The starting design is a nanobody directed at an SRPBCC family protein from Myxococcia.

Target sequence: MEITISENFQVSADSIWNLLRDFGGLLKWNSGSIESVTVDGEGLGAVRTIGLPGGAILQEKLEAFDDSGRSFSYSFTGKLLLPFENYLATMTVIPTEEESCKVRWESTFDPGPLSEAQAKETIEGVYRSGLSDLRKAAEG

Starting nanobody: QVQLVESGGGLVQVGGSLRLSCVVSGSVDFILSVGWYRQAPGKRREMVADIQIFGGTNYAGSVKGRFTISRDNAKKTSYLQMNNVKPEDTGVYYCRLRSPDDYWGQGTQVTVSS

Modelled complex:
């Protein structure tokens, strides 16, 4: 199944991309949902280990990085919190005007034992929460 | 067998505070969200607050800024801190745990008196 969420921002694409392009810098923008982050490795194949409220651990692996296109992709790795198969997510920053841009957060995956409605509600909730944090970090 | 047990309900004065707890017994493989719902007499059960698997929280507009949801995975417990309570907060509060299946507690009564 596929998920896509897009939101407009009143800051330049470079301002947003500078926050997103640092794979291990997640606390700079997503701090409302995340308690800690560490990174193992550099560049493609790097794994960020994310501490979540309540003690859960999420691990994400960098699968693609396009600095000039302001885009990166990641997968779930290690111990899975969700029973999704082949999860691949992409964040893209698209300039709209000099001081505005659109951020697109999209993914493809097999929802496993979850219904498509359960999976959609879960992933869209995560993306909207993360984009709300990004807005606070970039605009506020 | 998974069971959810609420506690902490009771009588509270307008403007007061109350903390609800929900303890999960048994094993659950995946938790999509943990939340609190409420039902006033003659009304539908409504979402009050939830906390998503990756830490995001949602609140009903009527409680935002007054209530706080949290959880402690080591204790298998979720909490609803209710501050500055109002008469419209009166009702039965249910804990909900979403996994591939839904689990509900039996409810705990909260009564706000003037």
């Amino acid at each position: 199944m596929e998920i896509t969420i897009s939101e407009n921002f009143q800051v330049s694409a470079d301002s947003i991309w500078n926050l997103l392009r640092d794979f291990g810098g997640l606390l700079k923008w997503n701090s409302g949902s995340i308690e800690s982050v560490t990174v193992d490795g550099e560049g493609l194949g790097a794994v960020r280990t994310i501490g979540l409220p309540g003690g859960a651990i999420l691990q994400e692996k960098l699968e693609a990085f396009d600095d000039s296109g302001r885009s990166f992709s990641y997968s779930f790795t290690g111990k899975l919190l969700l029973p999704f198969e082949n999860y691949l997510a992409t964040m893209t920053v698209i300039p709209t005007e000099e001081e505005s841009c659109k951020v697109r957060w999209e993914s493809t995956f097999d929802p496993g034992p979850l219904s498509e409605a359960q999976a959609k509600e879960t992933i869209e909730g995560v993306y909207r929460s993360g984009l709300s944090d990004l807005r606070k970090a970039a605009e506020g | 067998q998974v069971q959810l047990v609420e506690s902490g309900g009771g009588l509270v004065q307008v403007g007061g505070s109350l903390r609800l707890s929900c303890v999960v017994s048994g094993s659950v493989d995946f938790i999509l969200s943990v939340g609190w719902y409420r039902q006033a007499p003659g009304k539908r059960r409504e979402m009050v607050a939830d906390i998503q698997i990756f830490g995001g929280t949602n609140y009903a507009g009527s409680v935002k800024g007054r209530f706080t949801i949290s959880r402690d995975n080591a204790k298998k417990t979720s909490y609803l801190q209710m501050n500055n309570v109002k008469p419209e907060d009166t009702g039965v509060y249910y804990c909900r745990l979403r996994s591939p299946d839904d689990y509900w507690g039996q409810g705990t009564q909260v009564t706000v008196s003037s």

Numbering is sequential along each chain, rather than by an antibody scheme. The nanobody's CDR1 rests on target loops, with F30 against L81, L82 and P83, and L32 against L114. In CDR2, I53 meets target L81 and L82, while F54 sits among target L52, L58, F76, L81, L82 and V126.

Polar contacts complete the site. Framework N73 touches target G54 and hydrogen-bonds to its backbone. In CDR3, R98 forms a salt bridge with target E121, and the backbones of S99 and P100 hydrogen-bond to target Q118. All structures and binding effects here are calculated, and only experiments could confirm them.

## Variant 1: F54N and G55R

Together, the CDR2 edits F54N and G55R are predicted to impair binding. Binder F54 had filled a hydrophobic pocket, and its neighbour G55 had grazed target S33 and P53. The variant has no reliable pose, and the effects of losing the ring and adding a bulky charge cannot be separated.

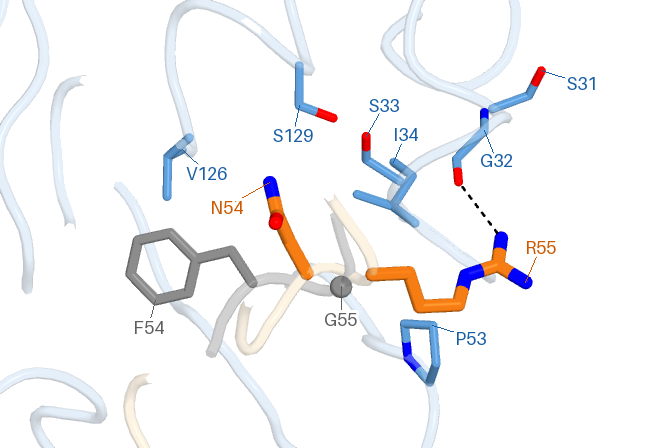
F54N and G55R near target S33, P53 and V126, with old side chains gray, new ones orange and target residues blue. Each close-up shows one of several predicted models, with close polar atoms joined by dashes; the text goes by what most predictions agree on, which may be fewer bonds.

## Variant 2: L32E

With L32E in CDR1, predicted affinity falls. The leucine lay against target L114, whereas the glutamate variant cannot be placed with confidence. A carboxylate is probably a poor partner for that nonpolar surface.

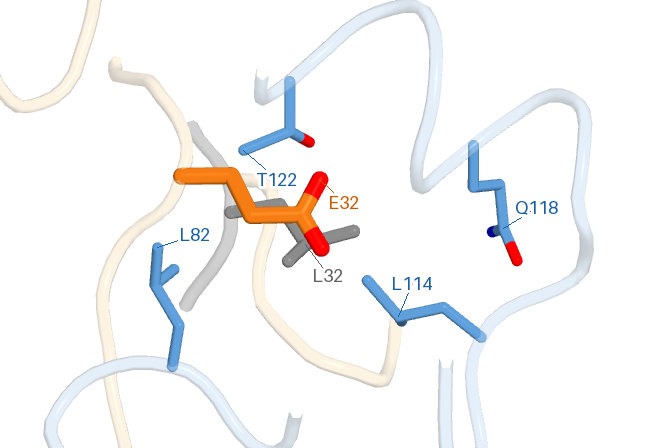
L32E with target L82, L114, Q118 and T122.

## Variant 3: F54R

The modelled interface deteriorates with F54R, and no dependable pose emerges. Arginine is large, but burying its charge among the target's leucines, F76 and V126 would likely cost more in lost hydration than packing could repay.

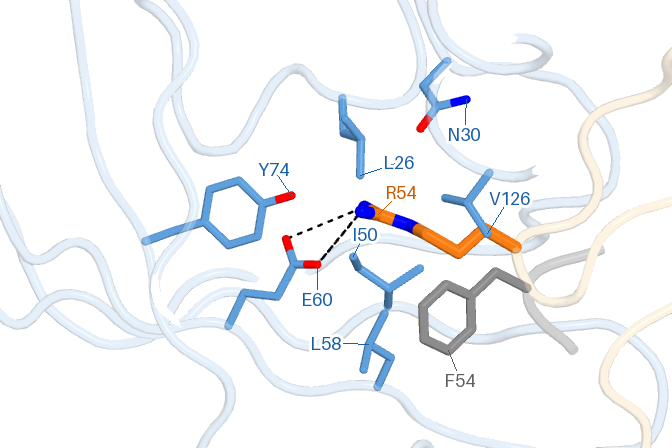
F54R with target I50, L58, E60, Y74 and V126.

## Variant 4: L32N and F54Y

Pairing L32N with F54Y is expected to reduce affinity. An amide replaces the leucine beside target L114, and the ring that occupied the pocket gains a hydroxyl. Both bring polarity to greasy sites, but the pose is uncertain and either could be responsible.

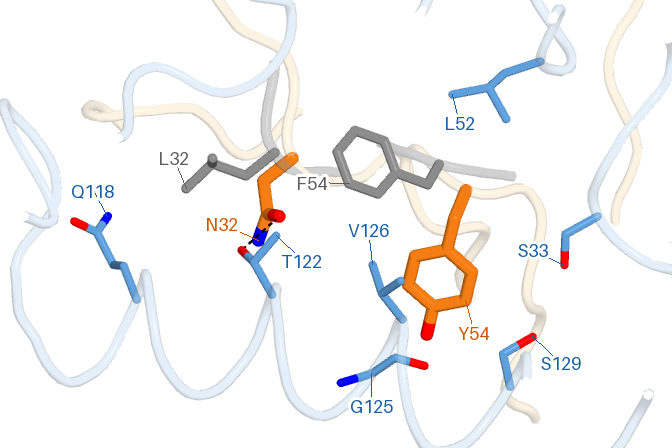
L32N and F54Y with target L52, Q118, T122 and V126.

## Variant 5: F54G

F54G is predicted to weaken binding. Glycine offers no side chain to the target pocket that phenylalanine filled, and the binding mode becomes uncertain. Since no charge is introduced, the result suggests that occupying the pocket matters in itself.

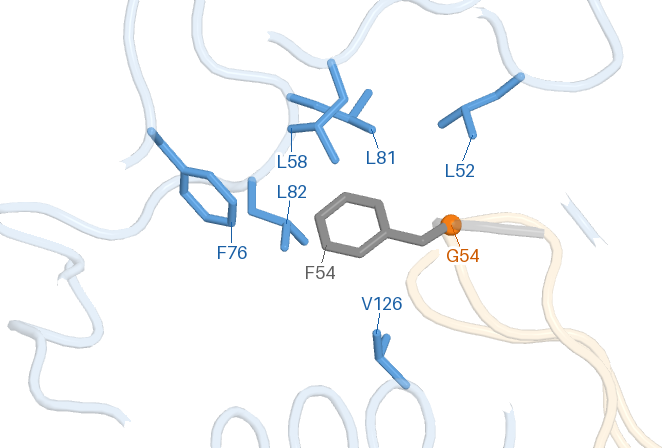
F54G with target L52, L58, F76, L81, L82 and V126.

## Variant 6: G55S

Predicted affinity drops with G55S. Binder G55 only brushed target S33 and P53, so its contacts hardly explain why the variant lacks a trustworthy pose. Perhaps this part of CDR2 needs glycine's backbone freedom or has no room for a side chain.

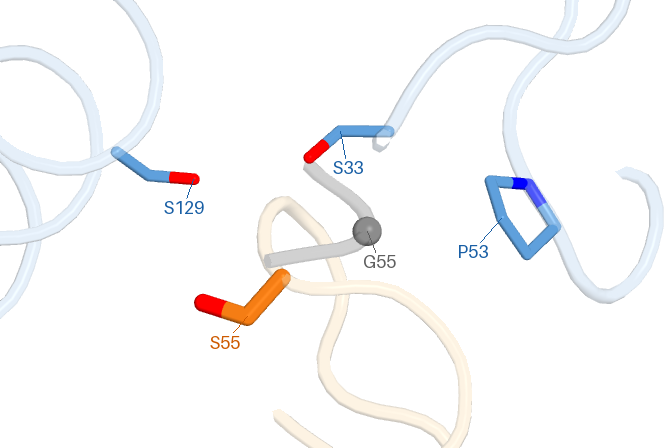
G55S with target S33, P53 and S129.

## Variant 7: F54W

F54W leaves predicted affinity about the same. Tryptophan gives up most of phenylalanine's partners and lies along the target helix at T122, G125 and V126. The larger ring seems to find an alternative surface of similar value. The starting design remains the current lead.

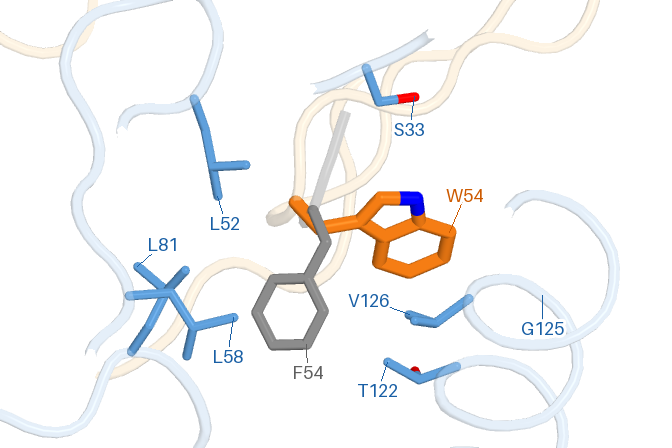
F54W with target L58, L81, T122, G125 and V126.

## Variant 8: F54S

With F54S, the modelled interface deteriorates. The ring's hydrophobic contacts give way to an unresolved pose. Serine is presumably too short to fill the pocket and too polar for its lining.

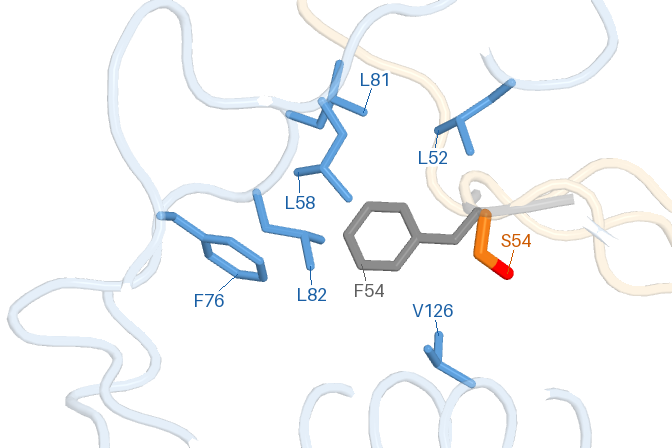
F54S laid onto the earlier design's pose, with target L52, L58, F76, L81, L82 and V126.

## Variant 9: F30L and R98V

The combination of F30L in CDR1 and R98V in CDR3 makes little difference to predicted binding. L30 keeps target P83 but loses L81 and L82, and V98 cannot maintain the salt bridge to target E121. Binder N73 also loses its packing against target G54.

Meanwhile, binder N58 gains hydrogen bonds to the backbones of target G125 and S129 and settles against S129. These gains may offset the losses, but neither edit is kept.

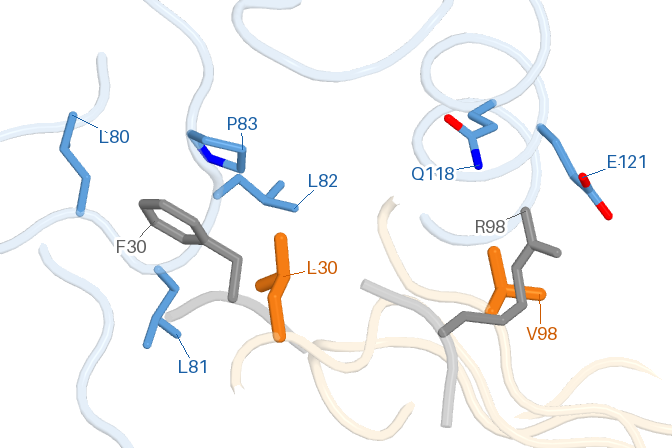
F30L and R98V with target L81, L82, P83 and E121.

## Variant 10: G56Q

The modelled interface improves with G56Q in CDR2. Glycine only skimmed target S33 and S129, while glutamine rests against V126 and S129 on the helix. Its methylene groups plausibly cover nonpolar surface while its amide suits the more polar surroundings of the serine. This variant becomes the current lead.

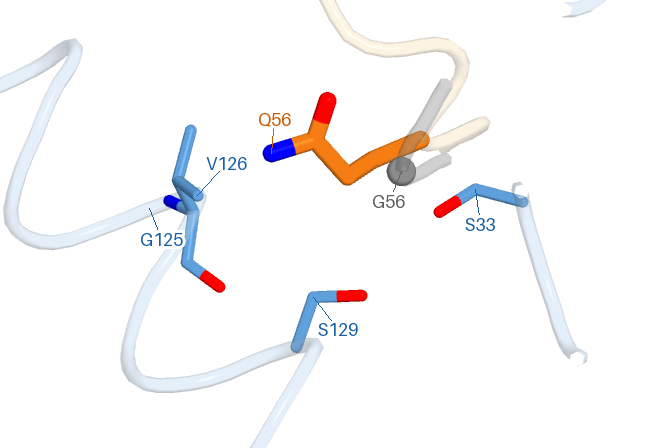
G56Q with target S33, G125, V126 and S129.

## Variant 11: F30W and P100V

Adding F30W and P100V is expected to enhance affinity. W30 retains target L81, L82 and P83 and extends to L80. In CDR3, V100 preserves the backbone hydrogen bond to target Q118 and adds contact with P113. Each covers more nonpolar loop surface, though their separate contributions are unknown. Both join Q56 in the current lead.

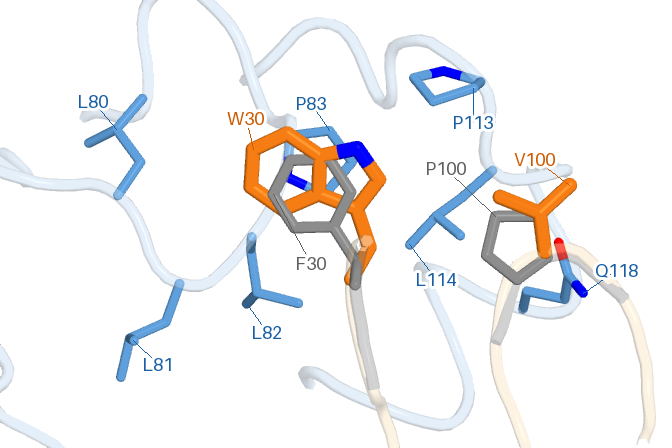
F30W and P100V with target L80, L81, L82, P83, P113 and Q118.

## Variant 12: I53V

Predicted affinity rises with I53V. Isoleucine touched target L81 and L82, and the shorter valine touches only L82. The contacts do not explain the gain, although a smaller side chain might let neighbouring residues settle more comfortably. The edit is carried forward.

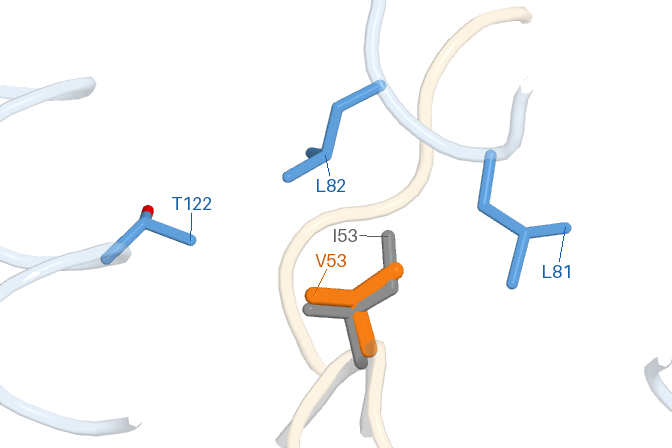
I53V with target L81, L82 and T122.

## Variant 13: S99T

The modelled interface is essentially unchanged by S99T. This CDR3 position hydrogen-bonds to target Q118 through its backbone, which threonine does just as serine did. The added methyl group finds no target partner, and the current lead keeps serine.

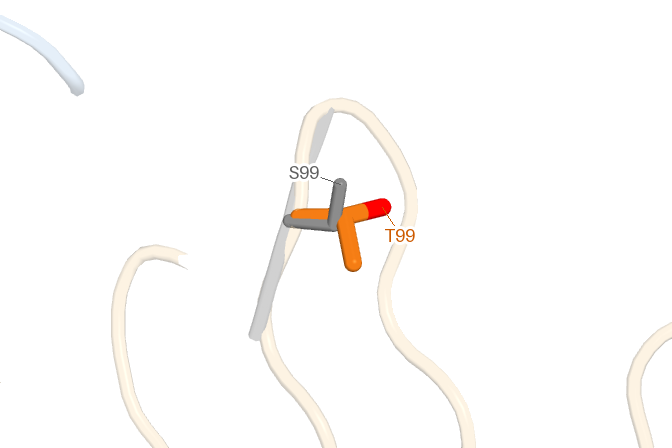
Close-up of S99T, with no target residue near enough to be drawn.

## Variant 14: F54L

Predicted binding holds steady with F54L. In the current lead, binder F54 contacts target L58, F76, L81, L82 and V126, and leucine keeps all but F76. A sizeable aliphatic side chain can apparently stand in for the ring, but with no clear advantage it is not adopted.

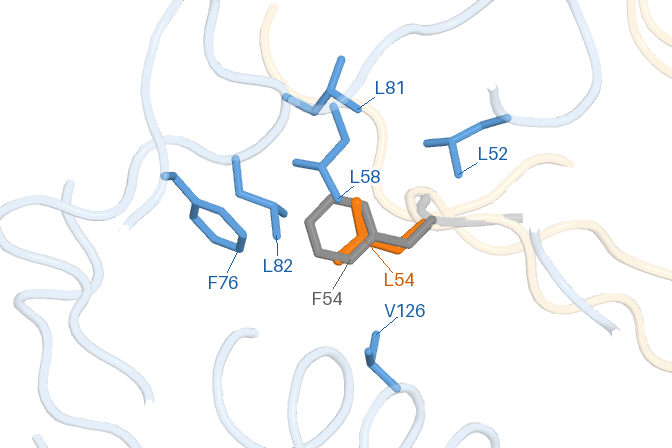
F54L with target L58, F76, L81, L82 and V126.

## Variant 15: S33G and F54L

When S33G in CDR1 accompanies F54L, the pair is predicted to impair binding. Binder position 33 has no lasting target contact as either residue. Yet L54 now reaches only target L58 and V126, and binder R98 loses its salt bridge to E121. Because F54L alone was neutral, S33G is implicated, at least in this combination. Glycine may loosen the support beneath the binding loops.

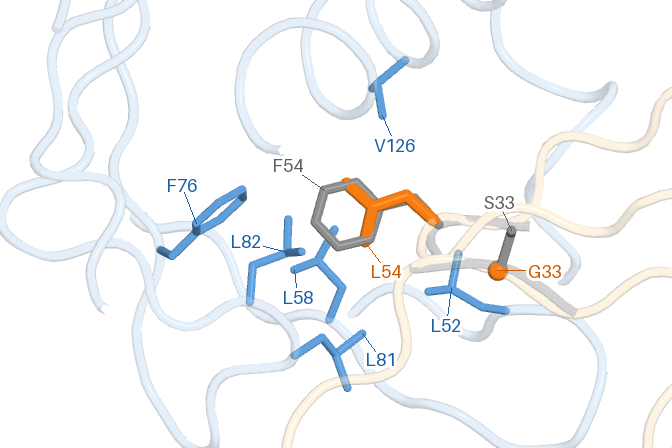
F54L and S33G with target L58, F76, L81, L82 and V126.

## Variant 16: F54L and T57I

Combining F54L with T57I in CDR2 leaves predicted affinity roughly level. L54 again holds target L58, L81, L82 and V126, without F76. Binder T57 had no regular partner, while I57 just reaches target P53, and binder R71 comes against target P53 and G54. These peripheral additions appear to be worth little, and the current lead stands.

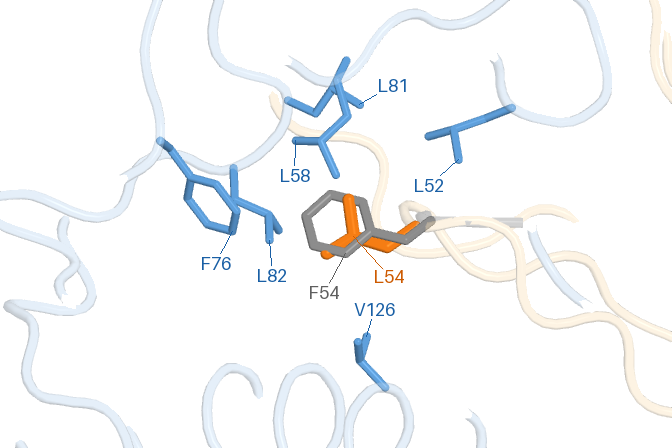
F54L, from the variant that also carries T57I, with target L58, F76, L81, L82 and V126.

## Variant 17: L32F

The modelled interface deteriorates sharply with L32F. Phenylalanine keeps leucine's contact with target L114 and adds L82 and P83, but the backbone hydrogen bond from binder S99 to target Q118 disappears. The larger ring may push CDR3 out of position, so that broader contact comes with a poorer overall fit.

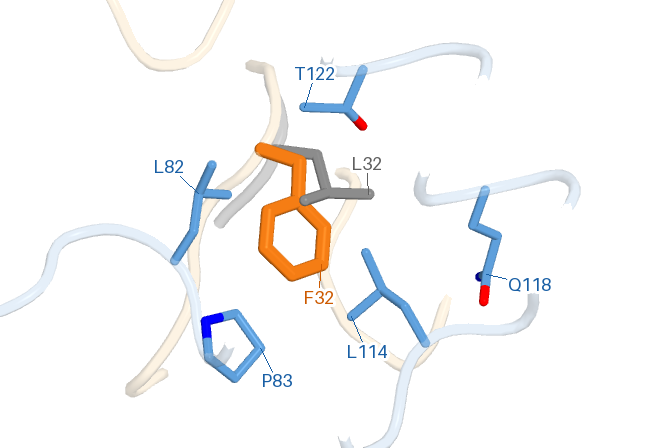
L32F with target L82, P83, L114, Q118 and T122.

## Variant 18: F54G and V100Y

F54G with V100Y is expected to reduce affinity greatly, and no credible pose remains. The pair removes the ring from the target pocket and puts a bulky residue where valine met target P113 and Q118. F54G was already unfavourable alone and could account for much of the loss, so tyrosine's effect is unknown.

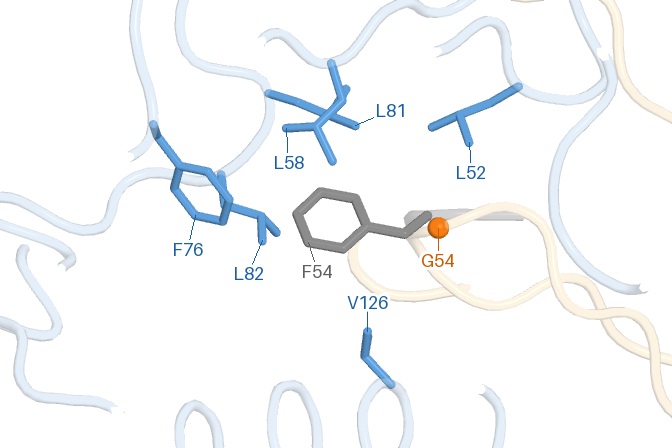
F54G, from the variant that also carries V100Y, with target L58, F76, L81, L82 and V126.

## What the target favors

The best design overall is variant 12, carrying F30W, I53V, G56Q and P100V. Its predicted binding is far better than that of the starting design, and its interface is modelled with confidence.

Final nanobody: QVQLVESGGGLVQVGGSLRLSCVVSGSVDWILSVGWYRQAPGKRREMVADIQVFGQTNYAGSVKGRFTISRDNAKKTSYLQMNNVKPEDTGVYYCRLRSVDDYWGQGTQVTVSS

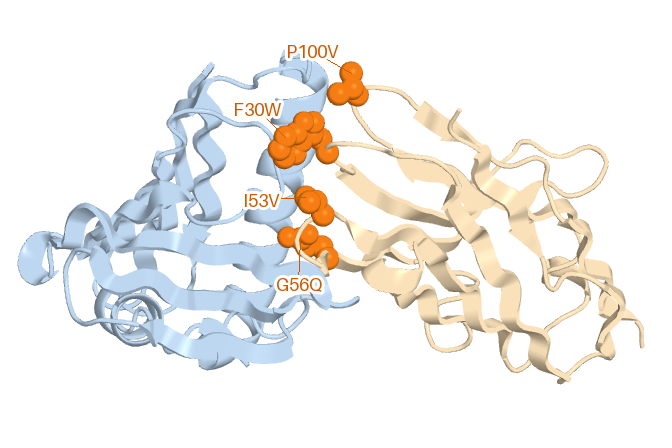
The final complex, with the target pale blue, the binder pale orange and side chains that differ from the start as orange spheres.

The predictions favor a substantial hydrophobic side chain at binder position 54, by the target's L58, F76, L81, L82 and V126. Phenylalanine serves well, with leucine and tryptophan comparable. Around it, they favor valine at 53 against target L82 and glutamine at 56 against V126 and S129. Tryptophan at 30 and valine at 100 are favored as a pair, covering the target's L80 to P83 loop and P113. Binder position 32 does best with leucine beside target L114, where both glutamate and the bulkier phenylalanine fare worse.

The favored design also retains the hydrogen bonds from binder N73 to target G54 and from the CDR3 backbone to target Q118, with serine or threonine acceptable at 99. It keeps binder R98 paired with target E121, though one variant loses that bridge without a net predicted cost. The models argue against tiny, small polar or charged residues at binder position 54, against replacing binder G55, and against removing the side chain of binder S33, at least alongside F54L.